# Fitting a nanobody to a helix-and-strand site on an EthD domain

The site on this EthD domain-containing protein from Diaporthales posed a problem of shape and polarity. Helices and strands presented greasy side chains among small residues and polar groups, and a binder had to cover that uneven surface without stranding a charge away from water. Every structure and outcome here was predicted, and no binding measurements were involved.

Target sequence: MASTTSHVTVLYPNKEGYKFDMDYYLKKHMPLVQDKWGSFGLKQYYVTDLRGEDQPYTVTCTLVWEGGLEGFAKGVEAAGAEVMGDVSNFSSEQPLLIKGSVVGTMN

Starting nanobody: EVQLVESGGGQVETGGSLRLSCQASGSNFRNYYVAWFRQRPGKEREFVATIFQNPFFATYGSSVKGRFTISRDNAKSTVYLQMNSLKPEDTAVYYCYAGASSDKSWGQGTQVTVSS

A model of the two together, with the target as the first chain:
Amino acid sequence: MASTTSHVTVLYPNKEGYKFDMDYYLKKHMPLVQDKWGSFGLKQYYVTDLRGEDQPYTVTCTLVWEGGLEGFAKGVEAAGAEVMGDVSNFSSEQPLLIKGSVVGTMN
Amino acid sequence: EVQLVESGGGQVETGGSLRLSCQASGSNFRNYYVAWFRQRPGKEREFVATIFQNPFFATYGSSVKGRFTISRDNAKSTVYLQMNSLKPEDTAVYYCYAGASSDKSWGQGTQVTVSS
């Protein structure tokens, strides 16, 4: 039986004059995310710093969901307002979210 | 500070449809997390739906998934909830929510009543 793993990737736009507080993000926001969503299948996350390059996004976070995107939906139901309401404490920009199933990994 | 006004509630028979609207006033609606909640008689307020933007990506409470559709028009500062295949258990006061950091706002609610 193959496990179903999905990603939700959160992307913060690179707009002129943006503000992003990486220290708050790593020390406050992501622990809040883990606390609220860990029991719904959030297995891992990766925060990637893209700043200092001329790229469309400044920071990304890939959330790894075991059992598919149903866990993400349950997490949003349980604490979406809390988690997403925290965004303005570290980012001038609302993120974009993209999602998909993992269909390949390195062995 | 954002202010929210819901409209579109009313009475409808089982199997019917209603469309709720939530008009926001204030600045920077685009920057708010927006959602619909509801409070059924004798129950705690519960999540119904939210929509993320760019691309638009919605999530739903399990009891409404497949029947309700949330949408958002940032140019009009409006959030919508299309409710199809309504059931008596959908009877509730429906609330619009918008939040950004410490700026959190609820509408006053709009009553939806689904008759047998």

Numbering ran sequentially along each chain and followed no antibody scheme. In the starting model, the binder's F52 and F57 in CDR2 met target F72 and L97, its Y33 in CDR1 covered target G80, A81 and M84, and framework F47 rested against target V76 and E77. In each round, a script made mutations in the best binder so far, called the parent sequence.

## Round 1: positions 32, 99 and 102

Put simply, Y to I at position 32, G to I at position 99 and S to K at position 102 were predicted to make the binder stick more tightly. In CDR3, I99 reached target M84 where glycine had made no steady contact, plausibly adding buried nonpolar surface. K102 only grazed target S88, and position 32 remained unengaged. The binder gained a backbone hydrogen bond between its S62 and target E77, but lost those at N31 and S101, along with Y33's contact with target G80. All three mutations were carried forward.

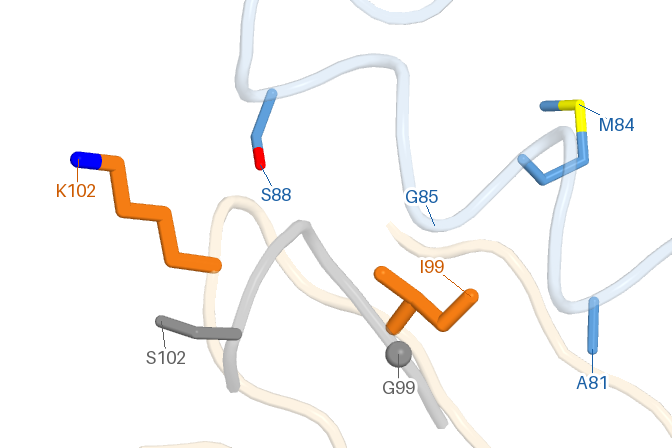
G to I at position 99 and S to K at position 102 near target M84 and S88, with old side chains gray, new ones orange and target residues blue. These views use one predicted model apiece and draw its polar contacts as dashes; a bond that most other predictions lack is treated as absent in the text.

## Round 2: positions 33 and 101

With Y to Q at position 33 and S to A at position 101, the binder was expected to bind far more loosely. It could not be placed reliably on the target. The parent's Y33 had lain against target M84, while S101 only brushed target S88. Losing an aromatic face beside methionine seemed the likelier cost.

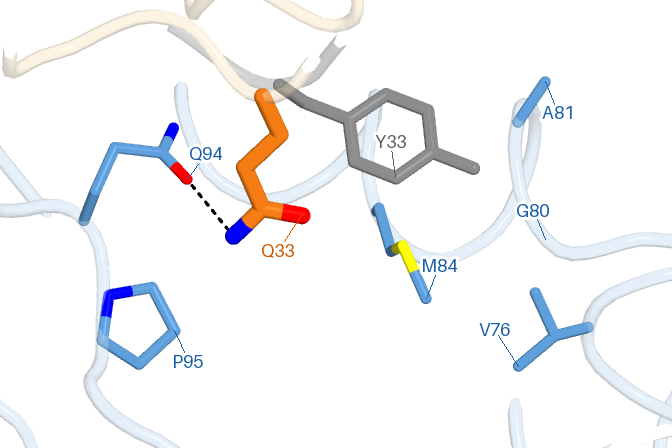
Y to Q at position 33, with target G80, A81 and M84.

## Round 3: positions 33, 52 and 101

For predicted binding, Y to G at position 33, F to H at position 52 and S to K at position 101 were strongly detrimental. No dependable binding geometry emerged. Glycine removed the ring beside target M84, and histidine was a more polar replacement for the ring touching target F72, V76 and L97. Either could have hurt, as could the added charge.

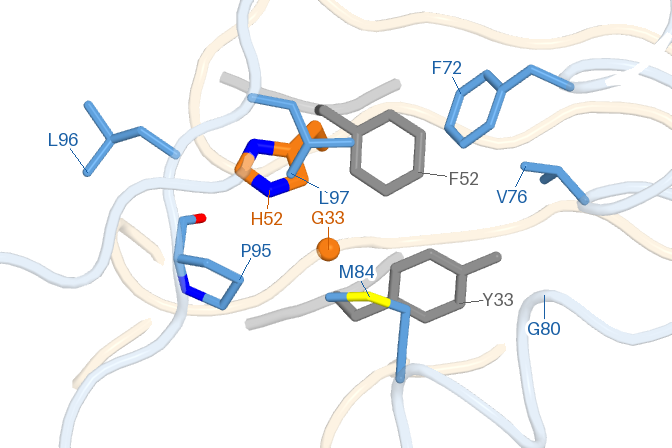
F to H at position 52 and Y to G at position 33, laid onto the parent's pose near target F72, V76, M84 and L97.

## Round 4: positions 33 and 99

Against the parent sequence, Y to I at position 33 with I to D at position 99 likely lost on binding by a wide margin. The complex became uncertain. Both original side chains had touched target M84. Isoleucine lacked tyrosine's flat face, and aspartate was probably costly to bury beside a methionine.

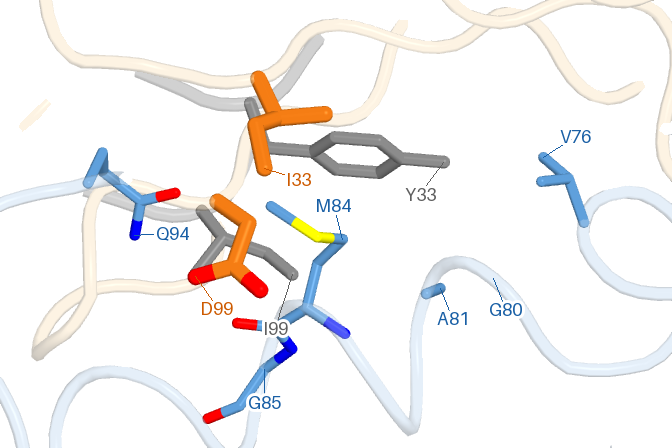
Y to I at position 33 and I to D at position 99, laid onto the parent's pose near target A81, M84 and G85.

## Round 5: positions 53 and 104

Per the model, Q to L at position 53 with K to H at position 104 probably lowered affinity sharply. In CDR2, L53 skimmed target L96, where glutamine had skimmed both L96 and L97. In CDR3, H104 sat against target G85 as lysine had. These small differences did not explain so large a loss.

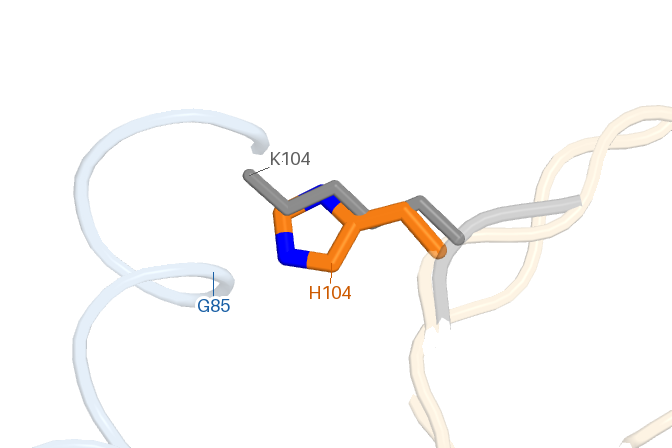
K to H at position 104, beside target G85.

## Round 6: positions 33 and 55

The variant with Y to R at position 33 and P to A at position 55 lost heavily to the parent sequence on computed affinity. Its placement was unresolved. Arginine put a charge where a ring had met target M84, while alanine replaced a proline that had touched target I98 and may have stiffened CDR2.

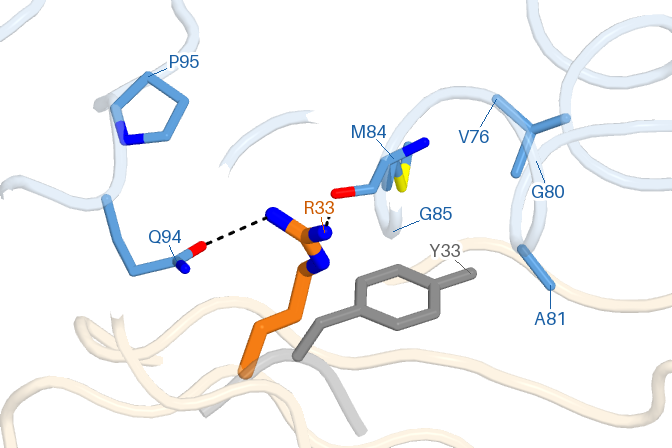
Y to R at position 33, with target G80, A81 and M84.

## Round 7: positions 33 and 97

In short, Y to N at position 33 and Y to V at position 97 were predicted to make the binder stick much less tightly. The model gave no trustworthy arrangement. The two tyrosines had covered target M84 and A81, respectively, and the shorter replacements may have left that helical surface bare.

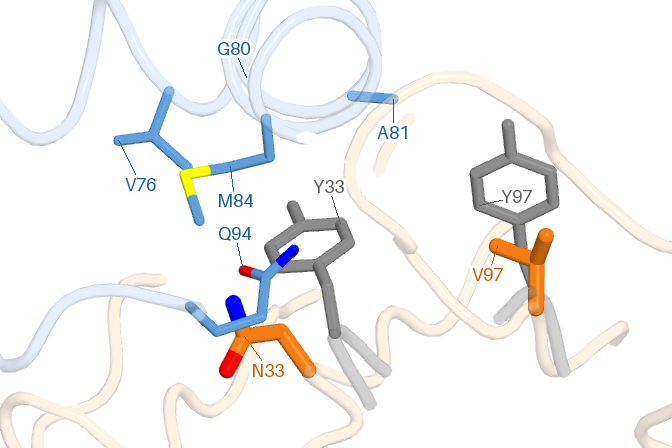
Y to N at position 33 and Y to V at position 97, laid onto the parent's pose near target G80, A81 and M84.

## Round 8: positions 30 and 52

Once R to N at position 30 and F to W at position 52 were introduced, the binder was modelled to bind more tightly. W52 kept the phenylalanine's contacts with target F72, V76 and L97 and also reached M84, suggesting that the larger ring filled this hydrophobic patch better. Neither residue at position 30 made steady contact. Although the binder's P55 left target I98 and its T59 left target F72, this pair joined the parent sequence.

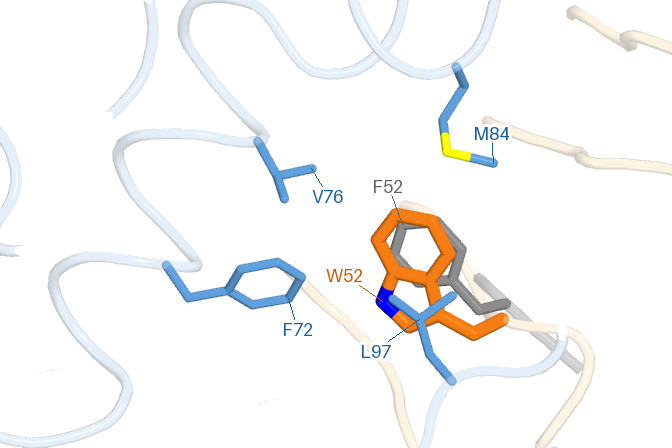
F to W at position 52, among target F72, V76, M84 and L97.

## Round 9: positions 57 and 102

As far as predicted binding went, F to R at position 57 with K to L at position 102 was severely detrimental. The variant could not be docked with confidence. F57 had spanned target V8, F72, L97, I98 and K99, whereas K102 had only grazed target S88. Arginine probably suited that largely nonpolar patch poorly, and target K99 could have repelled it.

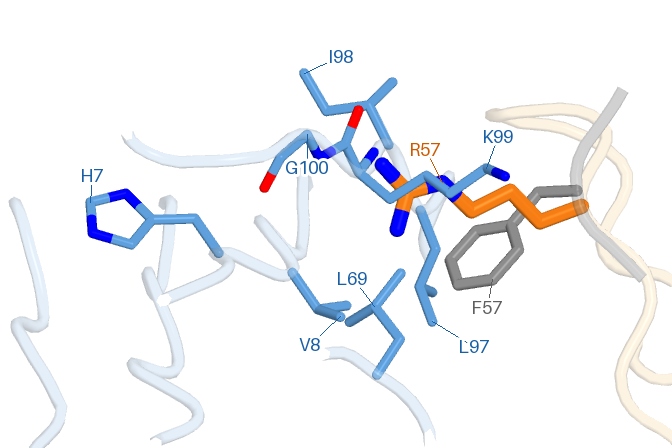
F to R at position 57, laid onto the parent's pose near target V8, L97, I98 and K99.

## Round 10: positions 31 and 33

Compared with the parent sequence, N to I at position 31 with Y to M at position 33 likely lost badly on binding. No reliable complex was found. N31 had only brushed target Q94. Methionine kept position 33 hydrophobic, but a flexible chain may have been a poor substitute for a rigid ring against target M84.

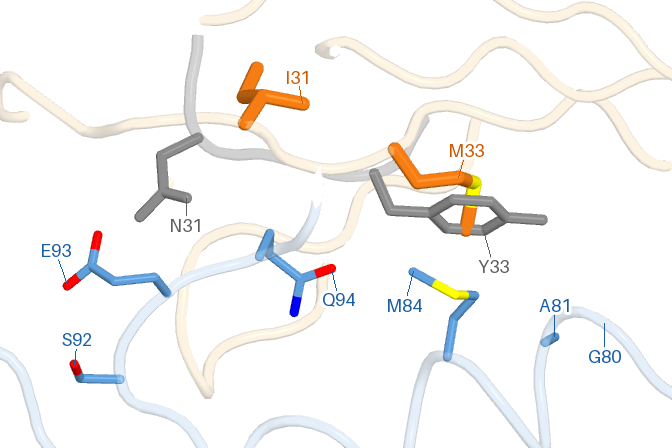
Y to M at position 33 and N to I at position 31, laid onto the parent's pose near target M84 and Q94.

## Round 11: positions 33, 50 and 54

According to the model, Y to F at position 33, T to V at position 50 and N to L at position 54 probably cut affinity steeply. The binder's position became uncertain. Y33 had contacted target M84, T50 had lightly touched target V76, and N54 had skirted target L96 and L97. Each mutation removed a polar group, so lost hydrogen bonding was a possible cause.

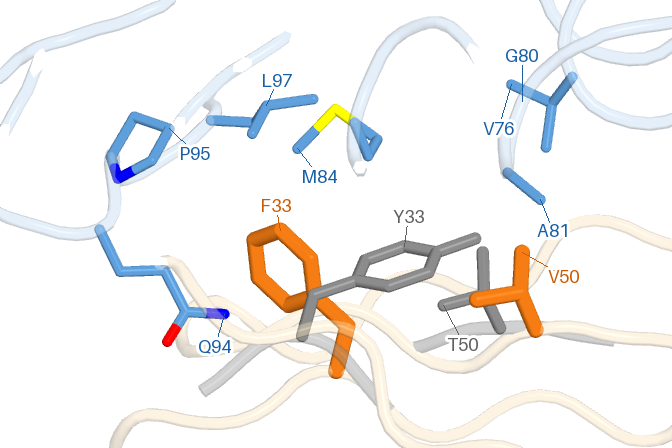
Y to F at position 33 and T to V at position 50, with target V76, M84 and L97.

## Round 12: positions 31 and 52

Against the parent sequence, the variant with N to S at position 31 and W to F at position 52 lost on predicted affinity. S31 formed a backbone hydrogen bond with target Q94, and the binder's T59 regained target F72. However, F52 held only target M84 and L97, giving up F72 and V76. Together with round 8, this pointed toward tryptophan, though neither round changed it alone.

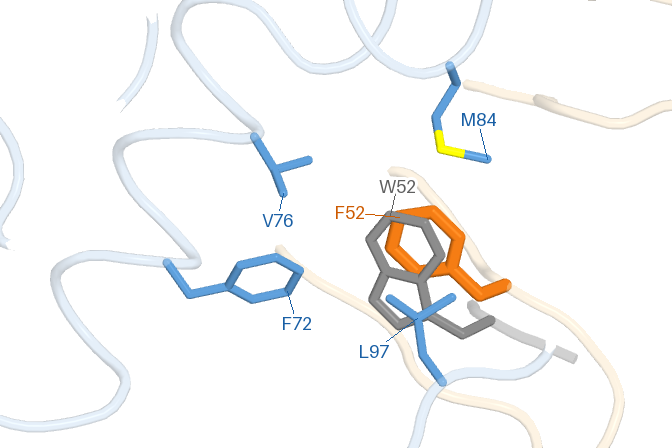
W to F at position 52, among target F72, V76, M84 and L97.

## Round 13: positions 99 and 101

Put plainly, I to T at position 99 and S to R at position 101 were expected to make the binder stick far less tightly. T99 kept target M84 but lost G85. R101 added only a glancing contact with target S92 to those with S88 and Q94, and the binder's P55 regained target I98. Greater polarity beside the helix may have hurt, but the contacts hardly explained the size of the drop.

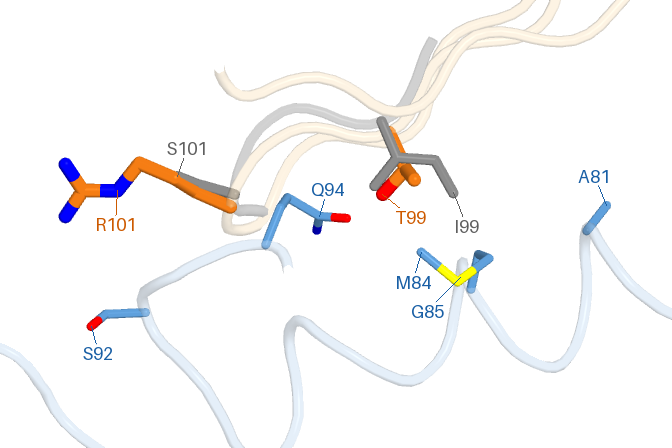
I to T at position 99 and S to R at position 101, near target M84, G85, S92 and Q94.

## Round 14: positions 33 and 53

With Y to F at position 33 and Q to Y at position 53, the modelled binder bound much more loosely. F33 still met target M84, and Y53 merely brushed target P95 and L96. Elsewhere, the binder's F47 lost target V76, and its W52 lost both F72 and V76. The missing hydroxyl or the bulkier residue at position 53 may have shifted the binder away from the helix.

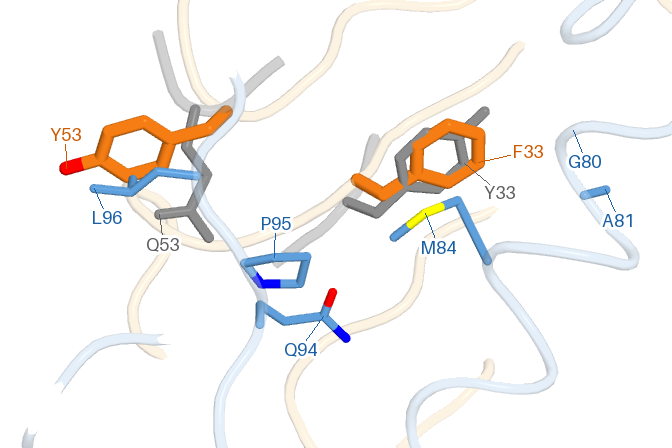
Y to F at position 33 and Q to Y at position 53, near target M84, P95 and L96.

## Round 15: positions 33, 59 and 99

For computed binding, Y to Q at position 33, T to V at position 59 and I to F at position 99 were detrimental. Q33 only grazed target M84 and Q94, V59 kept threonine's contacts with target A73 and V76, and the binder's W52 lost target F72. F99 covered target A81 and M84 in place of M84 and G85. That ring may have partly replaced the tyrosine, since the loss was milder than with glutamine in round 2.

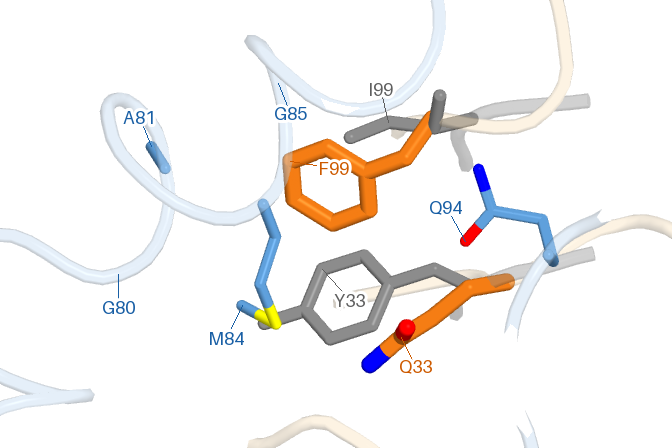
I to F at position 99 and Y to Q at position 33, near target A81, M84 and Q94.

## Round 16: positions 31 and 32

Against the parent sequence, N to P at position 31 with I to V at position 32 likely won on binding. P31 touched target Q94 only lightly, as asparagine had, but V32 settled against target V87 and Q94, where isoleucine had made no steady contact. The binder's N30 gained a backbone hydrogen bond with Q94, and its Y33 regained target G80, although I99 lost target M84. Proline and the smaller valine may together have reseated CDR1. Both were kept.

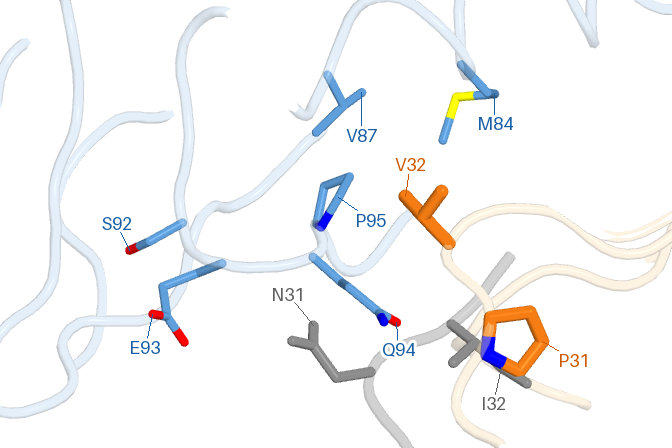
I to V at position 32 and N to P at position 31, near target V87 and Q94.

## What this target wants from a binder

The best design combined the mutations from rounds 1, 8 and 16. It had a confidently modelled interface and was predicted to bind far better than the start.

Final nanobody: EVQLVESGGGQVETGGSLRLSCQASGSNFNPVYVAWFRQRPGKEREFVATIWQNPFFATYGSSVKGRFTISRDNAKSTVYLQMNSLKPEDTAVYYCYAIASKDKSWGQGTQVTVSS

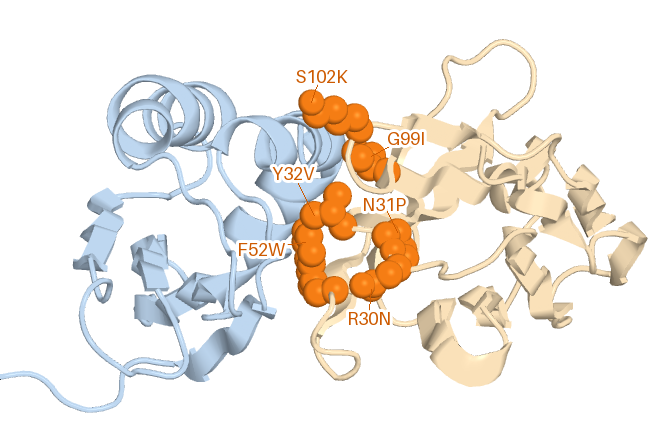
The final complex, with the target pale blue, the binder pale orange and side chains that differ from the start as orange spheres.

The predictions favored an aromatic core on the binder: W52 across target F72, V76, M84 and L97; F57 against target V8, F72, L97 and K99; and Y33 over target G80, A81 and M84. Framework F47 extended this cover to target V76 and E77. Every variant lacking Y33 fared worse, even with phenylalanine, though each also carried other mutations.

Around that core, the predictions favored compact nonpolar side chains, with V32 against target V87 and I99 against target G85, and a loop-stiffening proline at position 31. They also favored polar anchors: the binder's N30 and Q53 hydrogen-bonded to target Q94, N54 to the backbone of target L97, and S62 to target E77.

The predictions disfavored variants that shrank or charged the core rings, made position 99 polar, or swapped Q53 or N54 for larger, greasier residues. Because mutations always came in groups, these preferences remained inferences about each position.